A nanobody against a bacterial NlpC/P60 family protein

The target was a bacterial NlpC/P60 family protein, possibly a single domain of it.

Target sequence: MVIDTALAQLGKPYVWAGAGPNVYDCSGLTQFAYRAAGITLPHSSRMQSTMGVPVDRAHLQPGDLVFYYSPVGHVGIYLGDGLMVHAPTSGDVVRVASIDMWGYNTARRLV

Starting nanobody, numbered sequentially along the chain: QVQLQESGGGLVQPGGSLRLSCAASGTDGGLDYMGWYRQAPGKERELVASILGKRSRRYAESVEGRFTISRDNVKNTLYLQMNSLKPEDTAMYYCRDLLTLSWGQGTQVTVSS

Predicted starting complex, target first:
């Protein structure tokens, strides 16, 4: 449900403070996707990075949130195979990308 | 430049089956990140099935157990086997390359008695 909702957003524009259904920022995409599963997330990657249980990078499962930068400033949804879906930055769109991006910080699993 | 062409749609009775095909060209990496979407009149386009890498296949709850996504890497063709079709499955069906975000042109599936 979370992943399928996020993949349905592929190609929609990144817009600062966007939280759907037509535009997203990074934490707006995760908020939108998790709402479909009945889980309410704050519209803040930093706040999201303190929720759920921590997950080691070696044990990521599809649906886990992956966080970047110190302090945390970016989030994506893990898809498996080292890939995530995320809303990357202004001028771009929701897309699939490698989690092997500079600044990997932590990951969280929401139950 | 990725080009995707769907085929195999048509009119079918409830309980019937169809197999959709999506012929891909311009891809070098095969069909490892592909999706089938559908759009009923007046509704948003929704993801119904996806391939995410070599092993992962995902399905919308509404089609799970009835639809099967598959591929033939030799023919560079993506498939959607649709069984036990219902009137609610009536829609335009599109394949999509999830990495390049390219769409096919669509093939119509109509399920009616």
């Amino acid at each position: 449900m979370v992943i399928d909702t996020a993949l349905a957003q592929l190609g929609k524009p990144y817009v600062w403070a966007g939280a759907g259904p037509n535009v997203y920022d990074c934490s707006g995409l995760t908020q939108f996707a998790y709402r479909a599963a009945g889980i309410t997330l704050p519209h803040s990657s930093r706040m999201q990075s303190t929720m759920g249980v921590p997950v080691d990078r070696a044990h990521l499962q599809p649906g886990d949130l992956v966080f970047y930068y110190s302090p945390v400033g970016h989030v994506g949804i893990y898809l498996g195979d080292g890939l995530m879906v995320h809303a990357p930055t202004s001028g771009d769109v929701v897309r699939v990308a490698s989690i092997d991006m500079w600044g990997y910080n932590t990951a969280r699993r929401l139950v | 430049q990725v080009q995707l062409q769907e085929s195999g749609g048509g009119l079918v009775q409830p309980g019937g089956s169809l197999r959709l095909s999506c012929a891909a060209s311009g891809t070098d990496g095969g069909l490892d990140y592909m999706g089938w979407y559908r759009q009923a009149p007046g509704k948003e386009r929704e993801l119904v099935a996806s391939i995410l890498g070599k092993r992962s296949r995902r399905y919308a709850e509404s089609v799970e157990g009835r639809f099967t996504i598959s591929r033939d890497n030799v023919k560079n063709t993506l498939y959607l086997q649709m069984n036990s079709l219902k009137p609610e499955d009536t829609a335009m069906y599109y394949c999509r390359d999830l990495l390049t975000l390219s769409w096919g042109q669509g093939t119509q599936v109509t399920v009616s008695s």

Nothing was assayed; every structure and every effect on binding is a model's prediction.

The first variant changed glycine 53 to asparagine in the binder's CDR2 and was flagged as a possible loss of affinity. Gly53 had only grazed the target's Asp81, whereas asparagine rested against it. The closer contact did not explain the loss, and the starting sequence remained the working design.

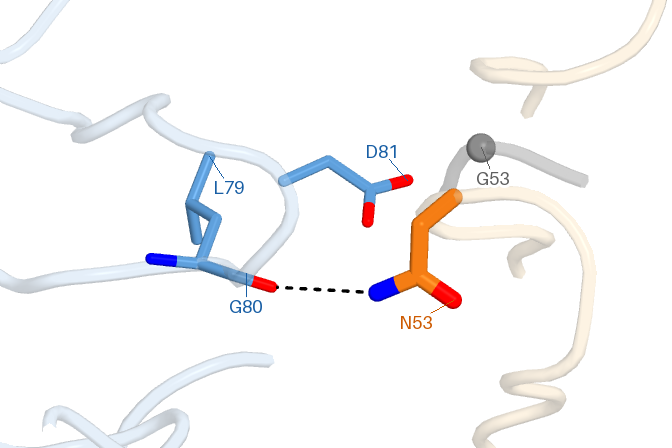
Glycine 53 to asparagine near target Leu79, Gly80 and Asp81, with the old side chain gray, the new one orange and target residues blue. Each close-up shows one of several predicted models, with close polar atoms joined by dashes; the text goes by what most predictions agree on, which may be fewer bonds.

Introduced together, leucine 52 to phenylalanine in CDR2 and leucine 101 to glycine in CDR3 were a large predicted setback for binding. These leucines had lain against the target's Leu7 and Leu10, respectively. The variant could not be placed reliably on the target, and neither mutation could be blamed separately.

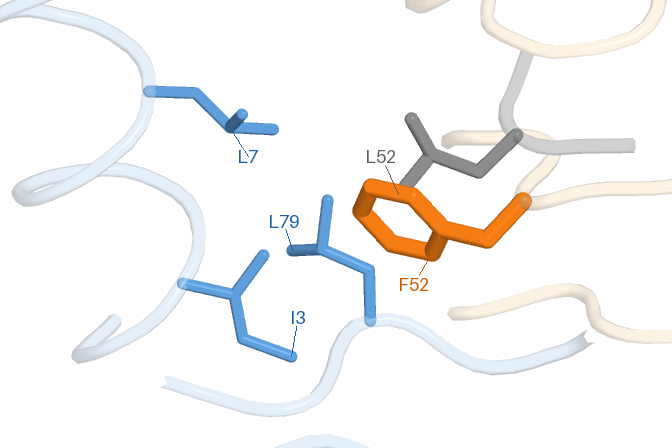
Leucine 52 to phenylalanine near target Ile3, Leu7 and Leu79.

For leucine 52 to glutamate alone, the predicted binding outlook was strongly negative. Again no trustworthy arrangement emerged. A carboxylate is costly to remove from water, and it was probably a poor partner for the target's nonpolar Leu7.

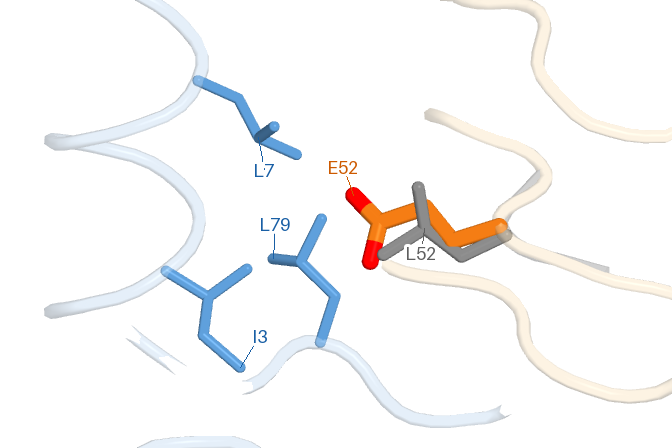
Leucine 52 to glutamate, laid onto the earlier design's pose, near target Ile3, Leu7 and Leu79.

With leucine 101 to alanine, computed binding came out far weaker than for the working design. The binding geometry became uncertain. Alanine keeps only a methyl group, which was presumably too short to replace leucine against the target's Leu10.

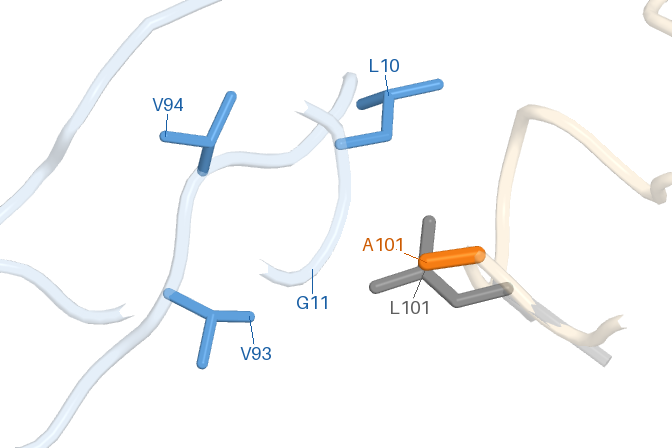
Leucine 101 to alanine near target Leu10, Gly11, Val93 and Val94.

For arginine 96 to leucine in CDR3, the model indicated improved binding. Arginine had contacted the target's Leu10 and hydrogen-bonded to its backbone, while leucine merely brushed it. Elsewhere, binder Tyr33 gained contact with target Asp81, and binder Leu101 with target Arg95. Removing a long, charged side chain from beside a nonpolar patch may have let the surfaces settle together. This variant became the working design.

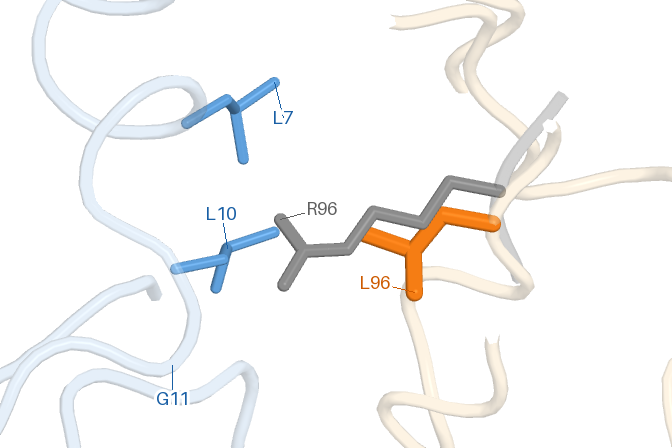
Arginine 96 to leucine near target Leu7, Leu10 and Gly11.

Serine 50 to aspartate in CDR2, paired with leucine 101 to asparagine, was flagged as a possible large loss of affinity. Ser50 had lightly touched the target's Leu7, and Leu101 had met its Leu10 and Arg95. The model found no dependable complex. Both mutations put strongly polar groups beside target leucines, so either could have been responsible.

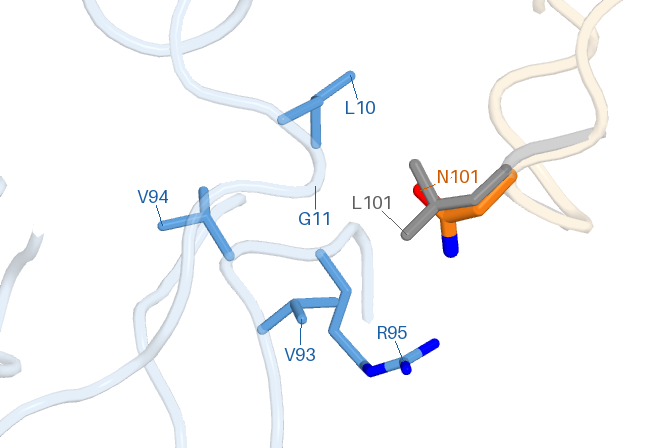
Leucine 101 to asparagine, laid onto the earlier design's pose, near target Leu10, Gly11 and Arg95.

Tyrosine 33 to phenylalanine in CDR1, introduced with leucine 52 to isoleucine, was a large predicted setback. Phenylalanine kept contact with the target's Leu83 but lost tyrosine's contact and hydrogen bond with Asp81. Isoleucine met target Leu79 instead of Leu7, and the binder's framework residue Leu47 left target Ala8. The missing hydroxyl and the altered branching may both have mattered.

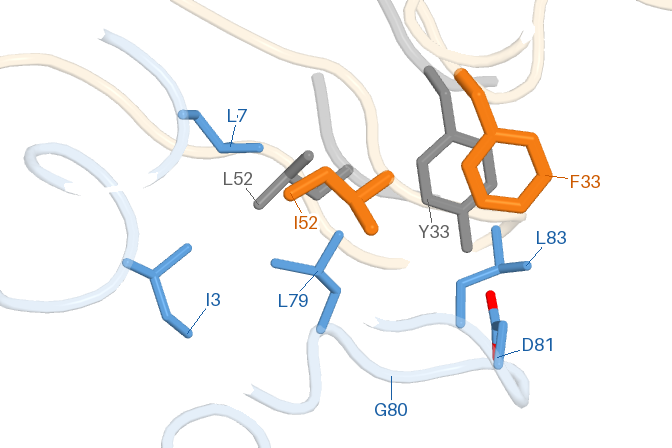
Leucine 52 to isoleucine and tyrosine 33 to phenylalanine near target Leu7, Leu79, Asp81 and Leu83.

The computed outlook for leucine 101 to serine was strongly negative. No reliable placement was found. Small and polar, serine probably could not cover the target's Leu10 and Arg95 as leucine had.

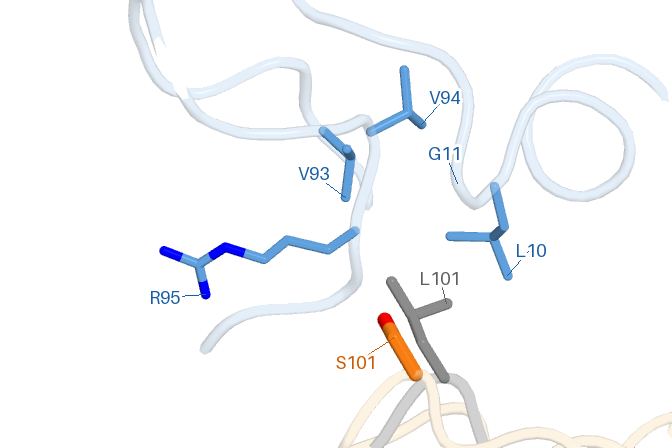
Leucine 101 to serine near target Leu10, Gly11 and Arg95.

With serine 50 to valine and leucine 101 to tyrosine, predicted binding came out far weaker. The complex was too uncertain to show what replaced the old contacts with target Leu7, Leu10 and Arg95. Both side chains were larger, so crowding at either position was plausible.

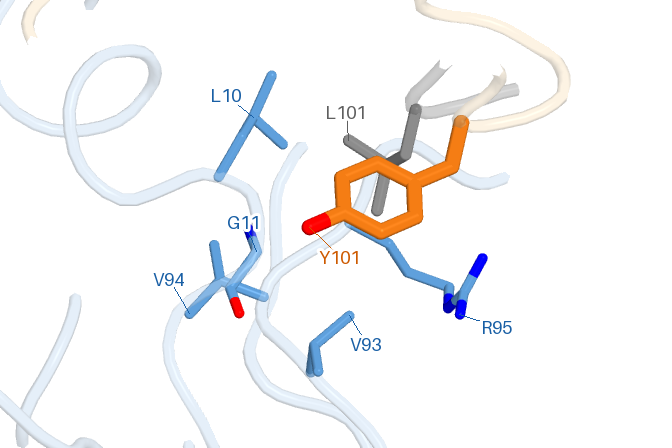
Leucine 101 to tyrosine near target Leu10, Gly11 and Arg95.

For leucine 96 to tyrosine with leucine 101 to isoleucine, the model indicated impaired binding. Tyrosine made fuller contact with the target's Leu10, and isoleucine kept Leu10 and Arg95 while adding Gly11. Binder Arg45 gained a hydrogen bond to the backbone of target Ala8, though binder Leu47 lost contact with that residue. These mostly added contacts did not account for the decline.

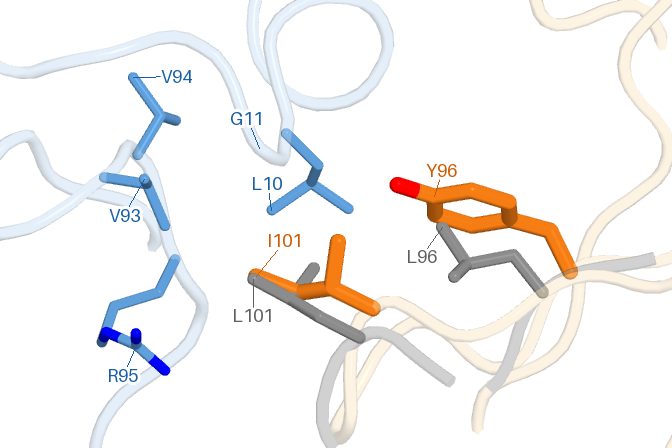
Leucine 101 to isoleucine and leucine 96 to tyrosine near target Leu10, Gly11 and Arg95.

Leucine 98 to methionine in CDR3 was flagged as a possible gain in affinity. Leucine had only skimmed the target's Leu10 and Val96. Methionine lay against both Leu7 and Leu10, and binder Leu96 now met Leu10 more fully. The longer, unbranched side chain probably followed this nonpolar surface better. The mutation joined Leu96 in the working design.

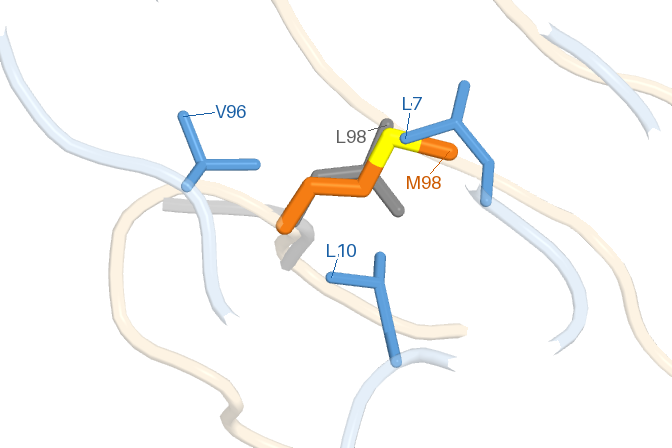
Leucine 98 to methionine near target Leu7, Leu10 and Val96.

Introduced into this design, tyrosine 33 to leucine was a predicted setback. Leucine retained the target's Leu83 but neither touched nor hydrogen-bonded to Asp81. Binder Glu44 also lost a salt bridge with target Lys12, while binder Leu47 and Arg58 lost close contact with target Ala8 and Asp4, respectively. Tyrosine may therefore have helped orient the whole nanobody.

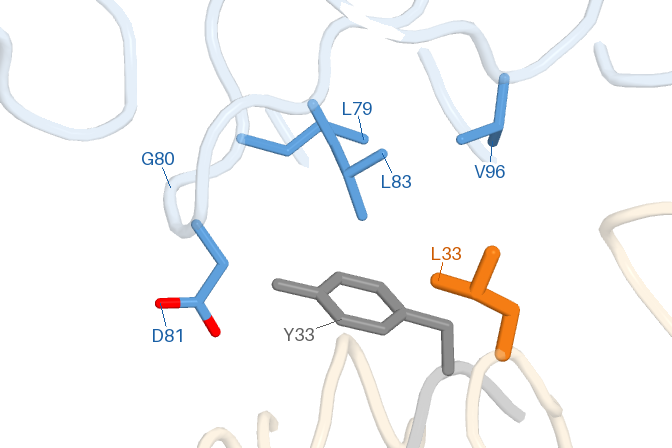
Tyrosine 33 to leucine near target Leu79, Asp81 and Leu83.

For tyrosine 33 to methionine with methionine 98 to tryptophan, the predicted outlook was strongly negative. Both new side chains reached the target's Val96 and kept their nonpolar partners, but the bond to Asp81 disappeared. Binder Leu52 shifted from target Leu7 to Leu79, and Leu47 and Arg58 lost the same contacts as in the preceding variant. The lost hydroxyl, the bulky indole or both may have displaced the binder.

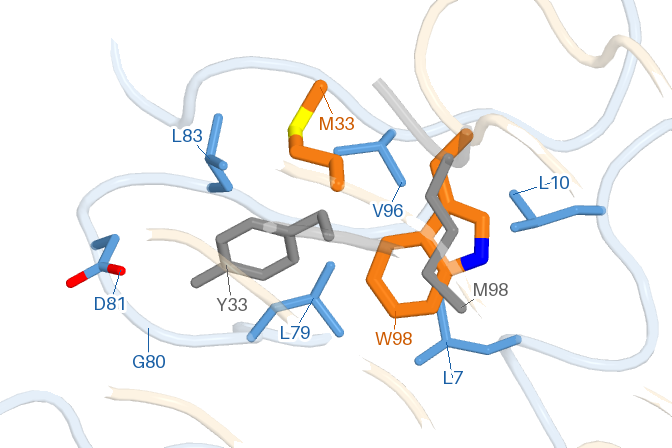
Methionine 98 to tryptophan and tyrosine 33 to methionine near target Leu7, Leu10, Asp81, Leu83 and Val96.

With glycine 53 to tyrosine and leucine 96 to methionine, computed binding came out far weaker. Methionine preserved contact with the target's Leu10. The new tyrosine lay against target Asp81, while binder Tyr33 lost its contact and hydrogen bond there and met Leu79. One ring may have crowded out the other, although the two mutations were not separated.

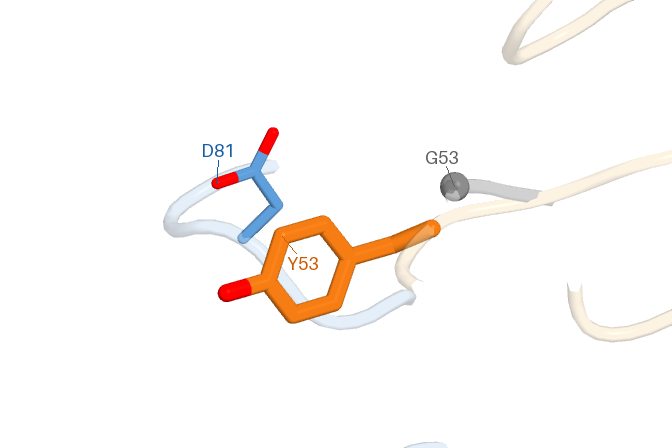
Glycine 53 to tyrosine near target Asp81.

For tyrosine 33 to leucine with leucine 52 to asparagine, the model indicated greatly impaired binding. Leu33 gave up the target's Asp81 and Leu83 and only grazed Leu79 and Val96. Asn52 left Leu7 for a faint contact with Asp81. A new salt bridge from binder Lys54 to Asp81 apparently could not compensate.

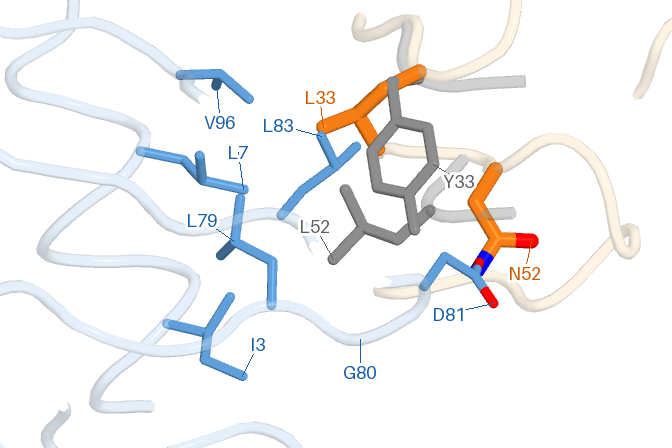
Tyrosine 33 to leucine and leucine 52 to asparagine near target Leu7, Leu79, Asp81 and Leu83.

Glycine 53 to asparagine with serine 56 to asparagine, both in CDR2, was flagged as a possible gain in affinity. Asn53 hydrogen-bonded to the target's Asp81, which glycine had scarcely reached, and position 56 made no steady contact before or after. Binder Tyr33 added contact with target Leu79 and a hydrogen bond to the Gly80 backbone. Since Asn53 alone had been unfavorable in the starting sequence, its value probably depended on Asn56, the CDR3 mutations or both. The pair entered the working design.

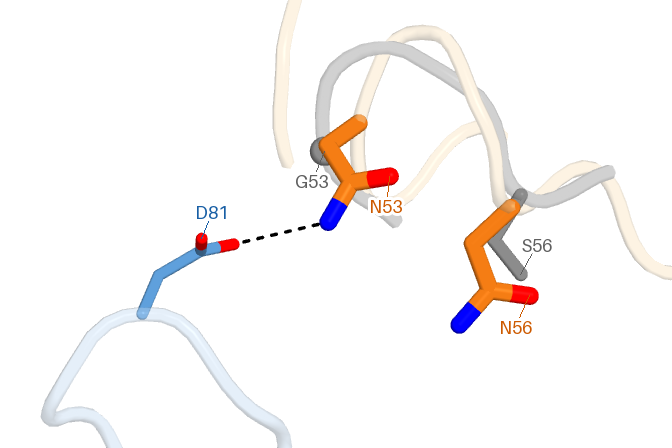
Glycine 53 to asparagine and serine 56 to asparagine, with target Asp81.

Introduced alone, tyrosine 33 to phenylalanine was a predicted setback. The ring still met the target's Leu79, Asp81 and Leu83, but the hydrogen bonds to Asp81 and the Gly80 backbone were gone. Because these side chains differ only by a hydroxyl, the comparison pointed to that group's polar bonds as the loss.

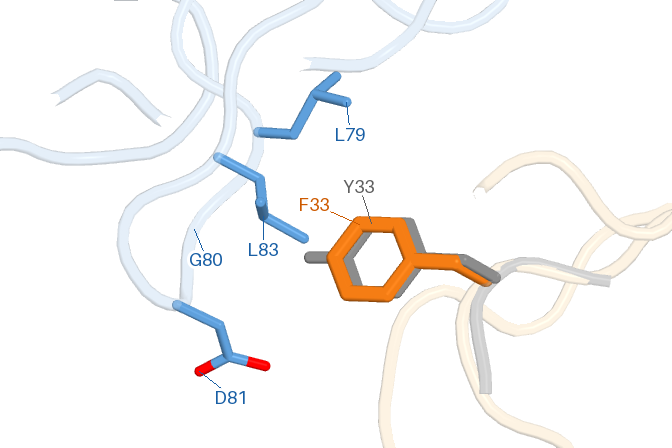
Tyrosine 33 to phenylalanine near target Leu79, Gly80, Asp81 and Leu83.

For leucine 101 to tyrosine alone, the computed outlook was strongly negative. Tyrosine kept the target's Leu10 but exchanged Arg95 for Gly11, and binder Leu96 lost its hold on Leu10. The large ring probably fitted poorly where leucine had sat.

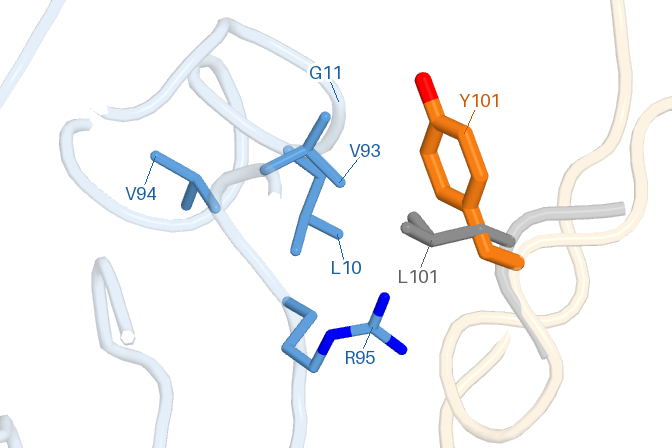
Leucine 101 to tyrosine near target Leu10, Gly11 and Arg95.

The best design overall carried glycine 53 to asparagine, serine 56 to asparagine, arginine 96 to leucine and leucine 98 to methionine. It was predicted to bind far better than the start, with a confidently modelled interface.

Final sequence: QVQLQESGGGLVQPGGSLRLSCAASGTDGGLDYMGWYRQAPGKERELVASILNKRNRRYAESVEGRFTISRDNVKNTLYLQMNSLKPEDTAMYYCLDMLTLSWGQGTQVTVSS

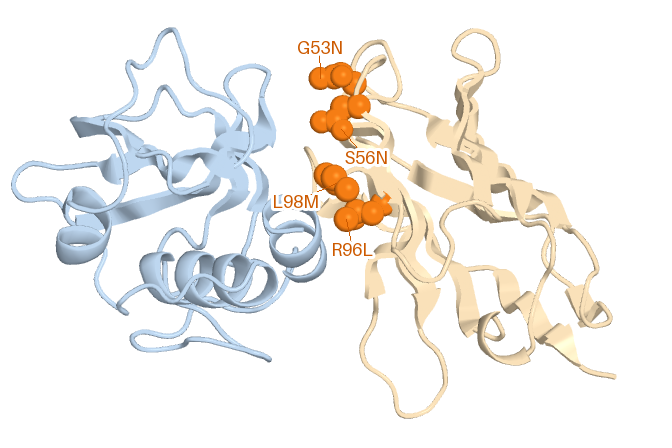
The final complex, with the target pale blue, the binder pale orange and side chains that differ from the start as orange spheres.

The predictions favored well-fitted aliphatic side chains over the target's Leu7 and Leu10: binder Leu52 against Leu7, Leu96 and Leu101 against Leu10, and Met98 across both. Every variant that replaced Leu52 or Leu101 fared worse, although many carried a second mutation. Single mutations argued against an acidic residue at 52 and against small or bulky aromatic residues at 101.

Around the target's Leu79, Gly80, Asp81 and Leu83, the predictions favored tyrosine at binder position 33, whose ring supplied nonpolar contact and whose hydroxyl could hydrogen-bond. Asn53 added a bond to Asp81, but was favorable only alongside the other retained mutations. The unmutated supporting contacts were binder Tyr37 with the Leu7 backbone, Leu47 with Asp4 and Ala8, and salt bridges from Glu44 to Lys12 and from Arg58 to Asp4. Added bulk that made new contacts while disturbing existing ones was generally disfavored.